The target is an AhpC/TSA family protein from Planctomycetota.

Target sequence: MRWVSAAALLVLGCSQISAEPLELGAKAPTFSNLQTAQGKTISSSDFDKDALVVCITCNHCPVAKAYQDRLKQFEDKYGDKADLVAINVNLGESDGLEAMKKRASEEEFNFDYAIDPSQKVGEQLGARVTPEFFVFDKDRKLVYTGAFDDNMNAEKVSKGYVEEAVNAVLSGGKAPASTKPVGCGIRYEK

Starting minibinder sequence: YYDDDDDDFDERDVLDVMRSMKYRAEDNGESEADYIEQMRDFFKGLGPEEYEAFLRLLPRVLA

Computed backbone of the complex, before any changes:
């Protein structure tokens, strides 16, 4: 592509680089004092249950919206045994904290819904789309990454990948193979 | 982003979703008819503007 050769002329450090996917077995990135739609701040050290699910998300994305009830259902079913945090990494106006508060209140979110303006958590995970899911075990090693389940239409789901991965962590079983997520693209900026 | 964030309808998002659905479906060995039907179900559920964008962009995604 001729456009690629023009981009090679201006190397401005880490600007606009694609994130490399975090490898299975790698340690979870840490984060501190992320603001949430619920009004509290959260840090990675606040999550101490045996399984941790990190959802890299955005506020505006229609795929992320399609999964919000399933995240609420997951929290209802697993919240006493697993942690779930959704981290917004988009910087657009419709993805800001005030819009997040409005959505979380109107939709009655029961899970932590945070914003990371630095985008570092998404970059360190290698997230490319929203929503993208990362399941960690009790040692905070990555056991699954990808989609929440096999169908954006909840009525047609036949495989629940994140739930299977969490069950594997909780029971000592084997997590499913990682999958390719579907969603809106993430633009990483400085 | 530099795009107009007041637009509830973002064709880049529609295209991103369609391309990621196609990529996953092909990796899973699903037929073209199957993943087009999944796209149709999803975008029709979002509303008429999103569905019209899906129909218009589909030839680009399949090319």
């Amino acid at each position: 592509m001729r456009w690629v050769s023009a981009a090679a002329l201006l190397v401005l450090g880490c600007s606009q680089i694609s994130a490399e996917p975090l490898e299975l077995g790698a340690k979870a990135p840490t984060f501190s004092n992320l603001q949430t739609a619920q009004g509290k701040t959260i840090s990675s050290s606040d999550f101490d249950k045996d399984a941790l699910v990190v959802c890299i998300t955005c506020n505006h994305c229609p795929v992320a919206k399609a999964y919000q009830d399933r995240l609420k259902q997951f929290e209802d079913k697993y919240g006493d045994k697993a942690d779930l945090v959704a981290i917004n990494v988009n910087l657009g106006e419709s993805d800001g904290l005030e819009a997040m508060k409005k959505r979380a209140s109107e939709e009655e979110f029961n899970f932590d819904y945070a914003i990371d303006p630095s985008q570092k958590v998404g970059e360190q995970l290698g997230a490319r789309v929203t929503p993208e899911f990362f399941v960690f075990d009790k040692d905070r090693k990555l056991v699954y990454t990808g989609a929440f389940d096999d169908n954006m239409n909840a009525e047609k789901v036949s495989k629940g990948y994140v739930e299977e991965a969490v069950n594997a962590v909780l029971s000592g079983g084997k997590a499913p193979a990682s999958t390719k997520p579907v969603g809106c693209g993430i633009r990483y900026e400085k | 982003y530099y795009d107009d964030d007041d637009d509830d309808f973002d064709e880049r998002d529609v295209l991103d979703v369609m391309r990621s659905m196609k990529y996953r479906a092909e990796d899973n060995g699903e037929s073209e008819a199957d993943y087009i039907e999944q796209m149709r179900d999803f975008f029709k559920g979002l509303g008429p503007e999103e569905y019209e964008a899906f129909l218009r962009l589909l030839p680009r995604v399949l090319a």

All the structures and binding effects described here are computed, and none has been measured.

In the Ser20→Val/Phe42→Lys variant, the binder's predicted hold on the target is far weaker. Originally, Ser20 in the binder's first helix hydrogen bonds to the backbone of target Gly183, while Phe42 in the second rests against target Pro62, Val63 and Met152. The variant finds no reliable binding position. Valine lacks serine's hydroxyl, and lysine brings a charge to a nonpolar patch, so either could be responsible. The starting design remains the parent sequence, the one each new variant is built on and compared with.

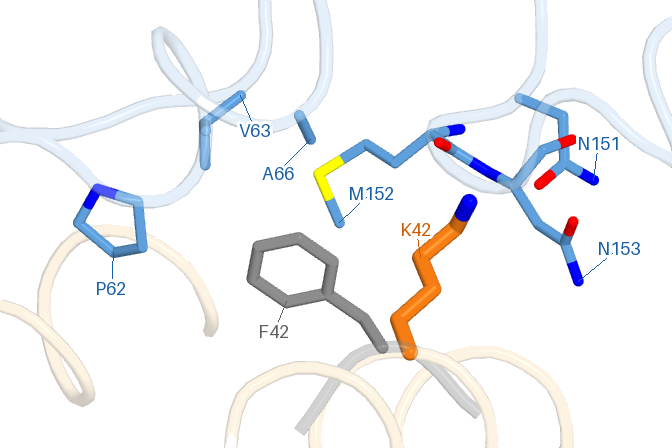
Phe42→Lys laid onto the earlier pose near target Pro62, Val63 and Met152, with the old side chain gray, the new one orange and target residues blue. Dashes in these pictures mark polar contacts in a single prediction; a bond that most other predictions lack is treated as absent in the text.

The Gln38→Glu/Asp41→Glu variant shows essentially unchanged predicted binding. Both original residues, in the binder's second helix, only graze the target. Glu38 now hydrogen bonds to the backbone of target Met152, and the longer Glu41 forms a salt bridge with target Lys156. These contacts bring no clear gain, and the pair is set aside.

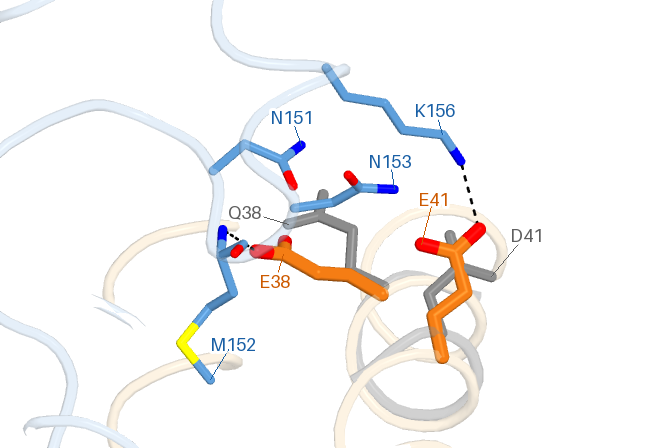
Gln38→Glu and Asp41→Glu beside target Asn151, Met152, Asn153 and Lys156.

Introducing Asp7→Pro/Tyr23→Ala into the binder keeps its predicted affinity about level. Position 7, in the acidic N-terminal loop, has no lasting contact either way. In the first helix, alanine gives up most of Tyr23's packing against target Lys180. New contacts may compensate: binder Phe9 meets target Pro62 and Cys184, and binder Asp13 pairs with target Arg187. Neither replacement is kept.

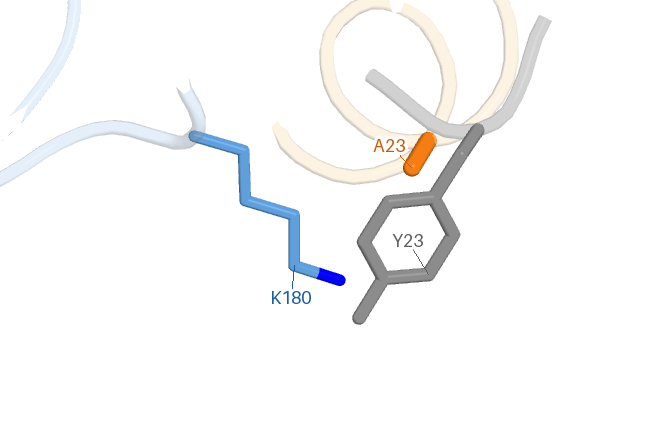
Tyr23→Ala next to target Lys180.

In the Asp27→Gln/Asp41→Glu variant, the binder's modelled grip is stronger. Position 27, in the first helix, loses its salt bridge to target Lys180. Glu41, one carbon longer than aspartate, packs against and hydrogen bonds to target Asn153 while pairing with Lys156. That extra reach is a plausible benefit, but Glu41 gave no gain alongside Glu38, so it cannot take sole credit. This variant becomes the parent sequence.

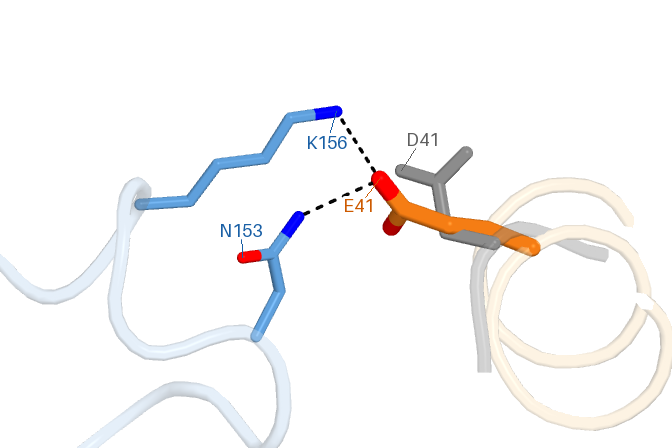
Asp41→Glu with target Asn153 and Lys156.

The Asp8→Asn/Arg24→His variant shows poorer predicted binding. Asn8 brushes target Asn59, His60 and Ser94, where the loop aspartate had no stable partner. In the first helix, Arg24 lay against both Lys180 and Val182 of the target, and the shorter histidine keeps only Val182. Binder Glu41 also loses its hydrogen bond to target Asn153. Position 24 looks the likelier cause, and the parent sequence stays.

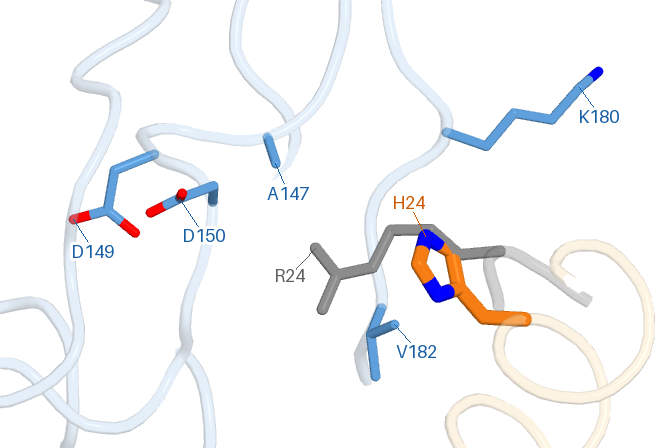
Arg24→His among target Asp149, Asp150, Lys180 and Val182.

Introducing Tyr23→Leu/Arg24→Lys into the binder lowers its expected affinity. Both original side chains pack against target Lys180, and neither replacement does, although Lys24 still touches target Val182. The flat groups of tyrosine and arginine may suit the long lysine side chain better. Keeping the positive charge at position 24 is not enough in this pair, which is dropped.

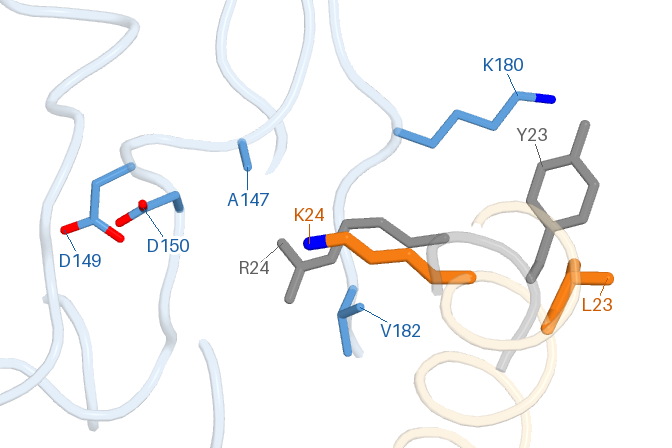
Tyr23→Leu and Arg24→Lys near target Asp149, Asp150, Lys180 and Val182.

In the Asp8→Asn variant, the binder's predicted hold is about the same. Neither residue engages the target consistently from this loop position, so the charge seems to matter little. That points to histidine as the source of the loss in the earlier pair. The parent sequence keeps Asp8.

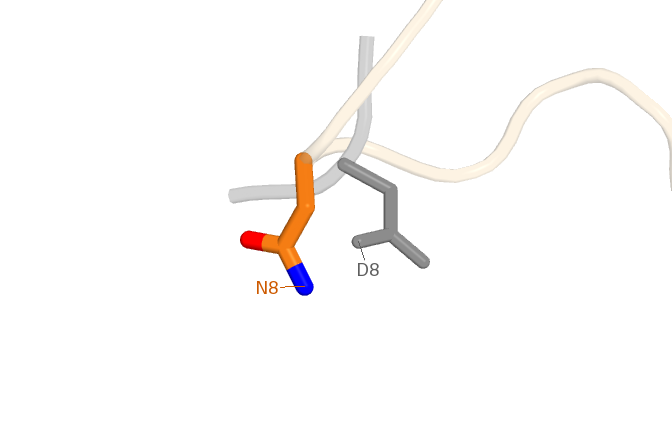
Asp8→Asn, with no target residue near enough to draw.

The Arg24→His variant shows much poorer predicted binding. Histidine retains target Val182 and hydrogen bonds to the backbone of Lys180, but no longer packs against that lysine. The binder shifts, and more contacts go: its Tyr23 with target Lys180, Asp16 with Gly185, and Val17 with Cys184. Arginine's long side chain appears to help seat the first helix along this target loop, and it stays.

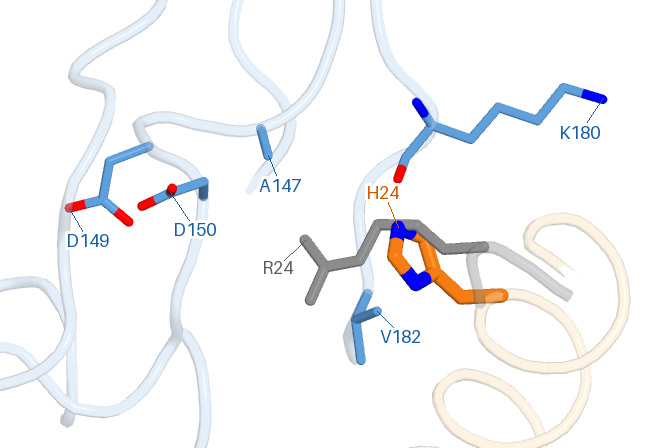
Arg24→His on its own, near target Asp149, Asp150, Lys180 and Val182.

Introducing Asp7→Glu into the binder leaves its computed affinity roughly where it was. Asp7 only skims target Lys65 in this parent sequence, and glutamate finds no regular partner. With the charge preserved and little contact to lose, the extra length seems immaterial. It is not adopted.

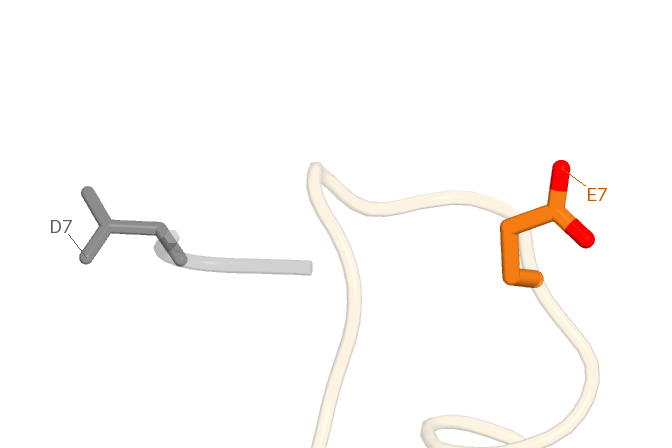
Asp7→Glu, with the old binder laid onto the new pose and no target residue in range.

In the Asp6→Pro/Asp16→Asn variant, the binder's predicted hold is far weaker. Proline loses the loop's contact with target Ser94. In the first helix, Asp16 packed against target Cys184 and Gly185, hydrogen bonded to the Gly185 backbone and formed a salt bridge with Arg187. Asparagine is similar in size but uncharged, and makes only glancing contact. The carboxylate probably matters, though proline may share the blame. Both aspartates stay.

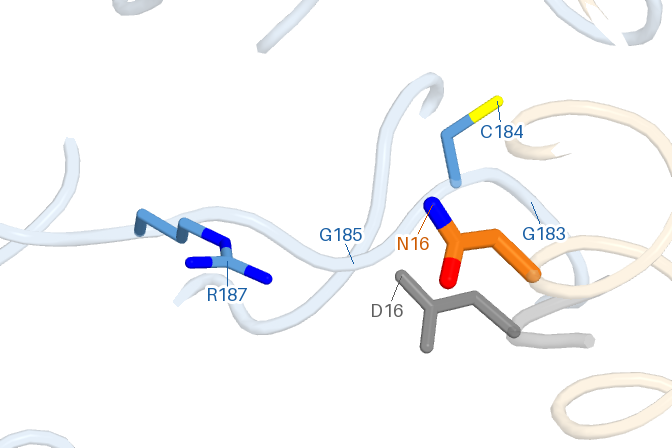
Asp16→Asn beside target Gly183, Cys184, Gly185 and Arg187.

The Gln38→Glu variant shows better predicted binding. Gln38 had no dependable contact in this parent sequence. Glu38 packs against target Asn151 and hydrogen bonds to the backbone of Met152, with a further backbone hydrogen bond involving Asn153. A carboxylate is a good acceptor for exposed backbone NH groups, which may explain the gain. Elsewhere, binder Val17 meets target Met152 and binder Asp6 pairs with target Lys102, while Glu41 loses its hydrogen bond.

The earlier variant with both glutamates, which gave no gain, differs from this one only in having Asp27. Gln27 therefore seems to help in this combination, for reasons the contacts leave unclear. Glu38 joins Gln27 and Glu41 in the parent sequence.

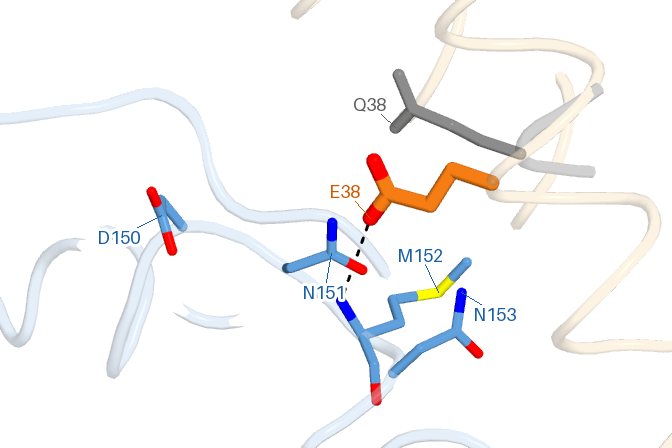
Gln38→Glu alongside target Asp150, Asn151, Met152 and Asn153.

Introducing Asp8→Asn into this updated binder keeps its predicted affinity much the same. Aspartate lightly touches target His60 and Ser94, and asparagine only Ser94. A salt bridge appears between binder Asp16 and target Arg187 without a clear benefit. Position 8 again looks peripheral, and the replacement is left out.

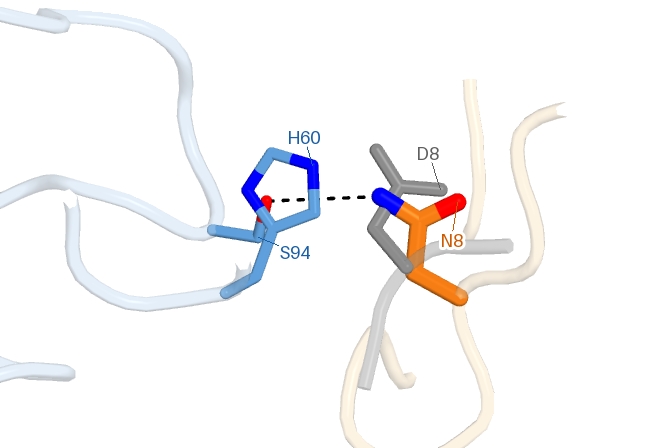
Asp8→Asn near target His60 and Ser94.

In the Arg24→His/Glu50→His variant, the binder's modelled grip is much weaker. His50, in the third helix, grazes target Pro62, where glutamate had no regular contact. His24 packs against both Lys180 and Val182 of the target this time, so lost Lys180 packing cannot be the whole explanation for histidine's poor showing. Binder Asp16 again loses its packing on target Gly185, and binder Val17 leaves target Met152, suggesting a less well seated helix. The pair is discarded.

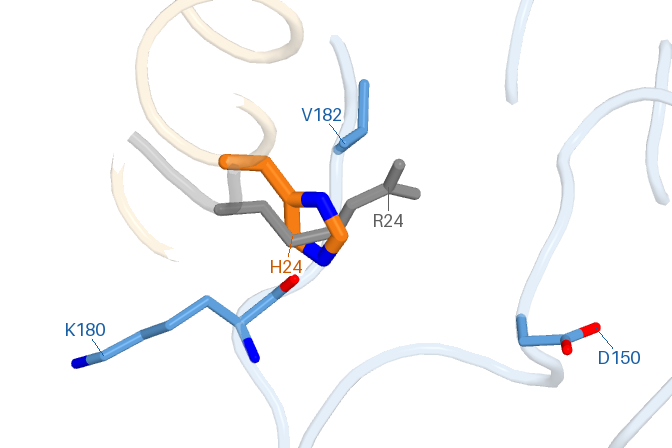
Arg24→His with target Asp150, Lys180 and Val182.

The Tyr23→Ala variant shows poorer predicted binding. Without the ring, position 23 hardly reaches target Lys180, and the binder shifts. Its Asp13 trades a hydrogen bond with target His60 for a salt bridge with Arg187, and its Asp6 and Asp7 lose their salt bridges to target Lys102 and Lys65. Alanine was tolerated alongside Pro7 in the starting design, so the value of tyrosine seems to depend on the surrounding sequence. Tyr23 is retained.

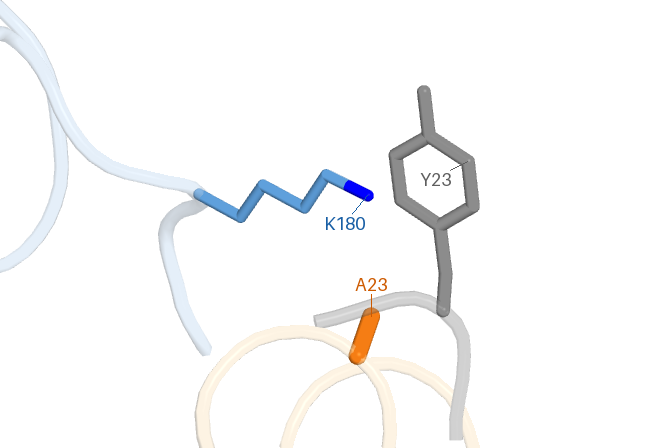
Tyr23→Ala on its own, beside target Lys180.

Introducing Arg24→His alone into the current binder sharply lowers its predicted affinity. Histidine again swaps packing against target Lys180 for a backbone hydrogen bond. Binder Asp16 loses its packing on target Gly185, and the Asp6 and Asp7 salt bridges disappear. His50 is thus not needed to explain the earlier drop, and the parent sequence keeps arginine.

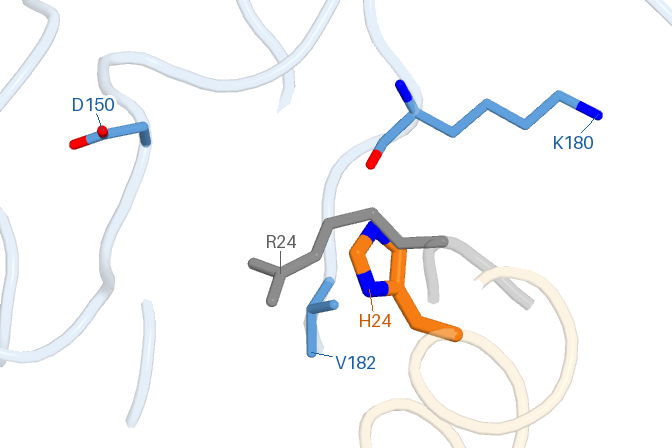
Arg24→His in the Glu38 background, near target Asp150, Lys180 and Val182.

In the Asp7→Pro/Arg24→His variant, the binder's expected hold is far weaker. Proline removes the salt bridge to target Lys65. His24 hydrogen bonds to the target's Lys180 backbone but packs against neither Lys180 nor Val182. The binder shifts, and its Asp13 leaves target His60 and Cys184. Histidine alone already causes a large loss, so proline's share is uncertain. Neither is carried forward.

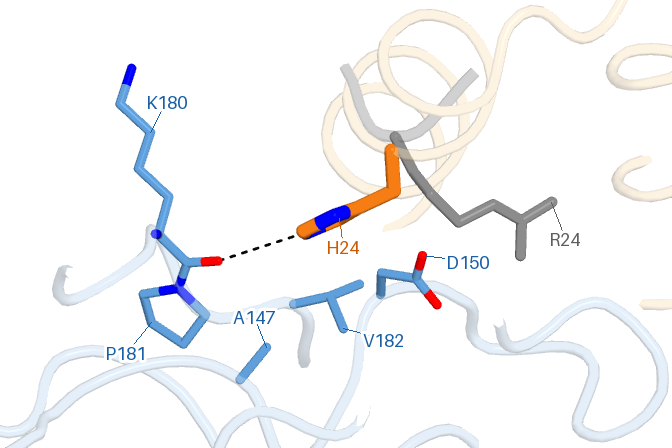
Arg24→His, with the old binder laid onto the new pose, near target Asp150, Lys180, Pro181 and Val182.

The Asp4→Glu/Asp8→Asn variant shows little change in predicted binding. Position 4 has no sustained contact with either side chain, and Asn8 gives up aspartate's light touch on target His60 and Ser94. Binder Asp6 and Asp7 lose their salt bridges, while Asp7 meets target Ser94 and binder Asp16 pairs with target Arg187. The loop seems able to rearrange at little cost, and the parent sequence stands.

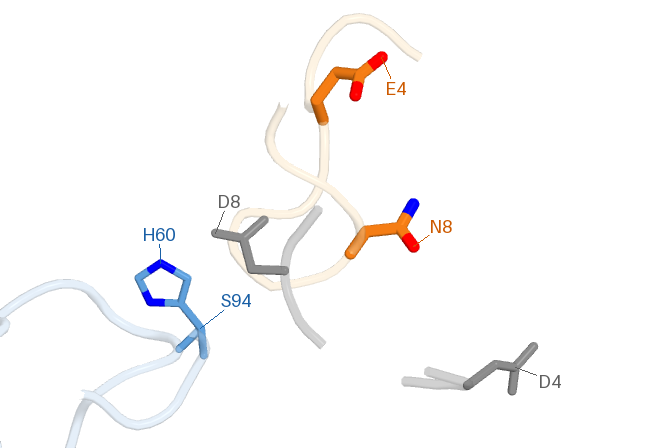
Asp4→Glu and Asp8→Asn, with target His60 and Ser94.

Introducing Asp4→Glu alone into the binder keeps its computed affinity about level, and it is not adopted. Position 4 still has no consistent partner. The salt bridges from binder Asp6 and Asp7 to target Lys102 and Lys65 vanish again, which suggests they contribute little, as is common for exposed charge pairs on flexible loops.

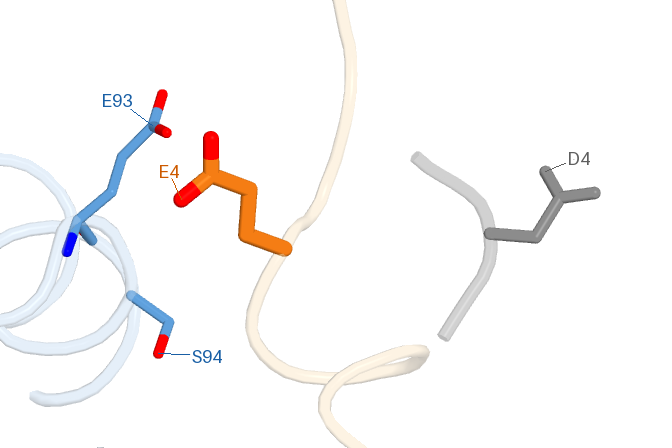
Asp4→Glu, with the old binder laid onto the new pose, near target Glu93 and Ser94.

The best design overall carries Asp27→Gln/Gln38→Glu/Asp41→Glu. It is predicted to bind far better than the starting design, and its interface is modelled with confidence.

Final sequence: YYDDDDDDFDERDVLDVMRSMKYRAEQNGESEADYIEEMREFFKGLGPEEYEAFLRLLPRVLA

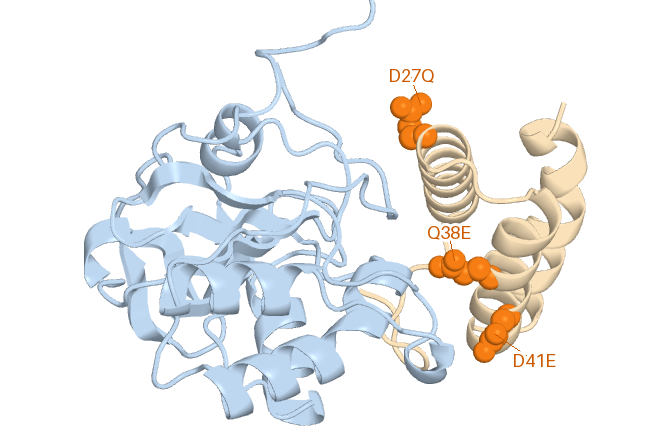
The final complex, with the target pale blue, the binder pale orange and the side chains that differ from the start as orange spheres.

For this target, the predictions favor a helix laid along its loop from Lys180 to Gly185. Arginine at binder position 24, against target Lys180 and Val182, has the strongest support, with an aromatic ring at position 23 helping in the final design. The favored designs also keep a carboxylate at 16 for target Gly185 and a small hydroxyl side chain at 20 for Gly183, though those positions were only changed in pairs. Nonpolar binder residues Val17, Met21, Phe42 and Leu46 cover the patch formed by target Pro62, Val63, Met152 and Val182.

On the binder's second helix, the predictions favor glutamate at 38 for the target backbone around Met152 and glutamate at 41 for Lys156, combined with neutral glutamine at 27 in the first helix. They weigh most consistently against histidine at 24. They also disfavor alanine at 23 in the final design, and the pairs Leu23/Lys24, Pro6/Asn16 and Val20/Lys42. Conservative replacements at loop positions 4, 7 and 8 make little predicted difference.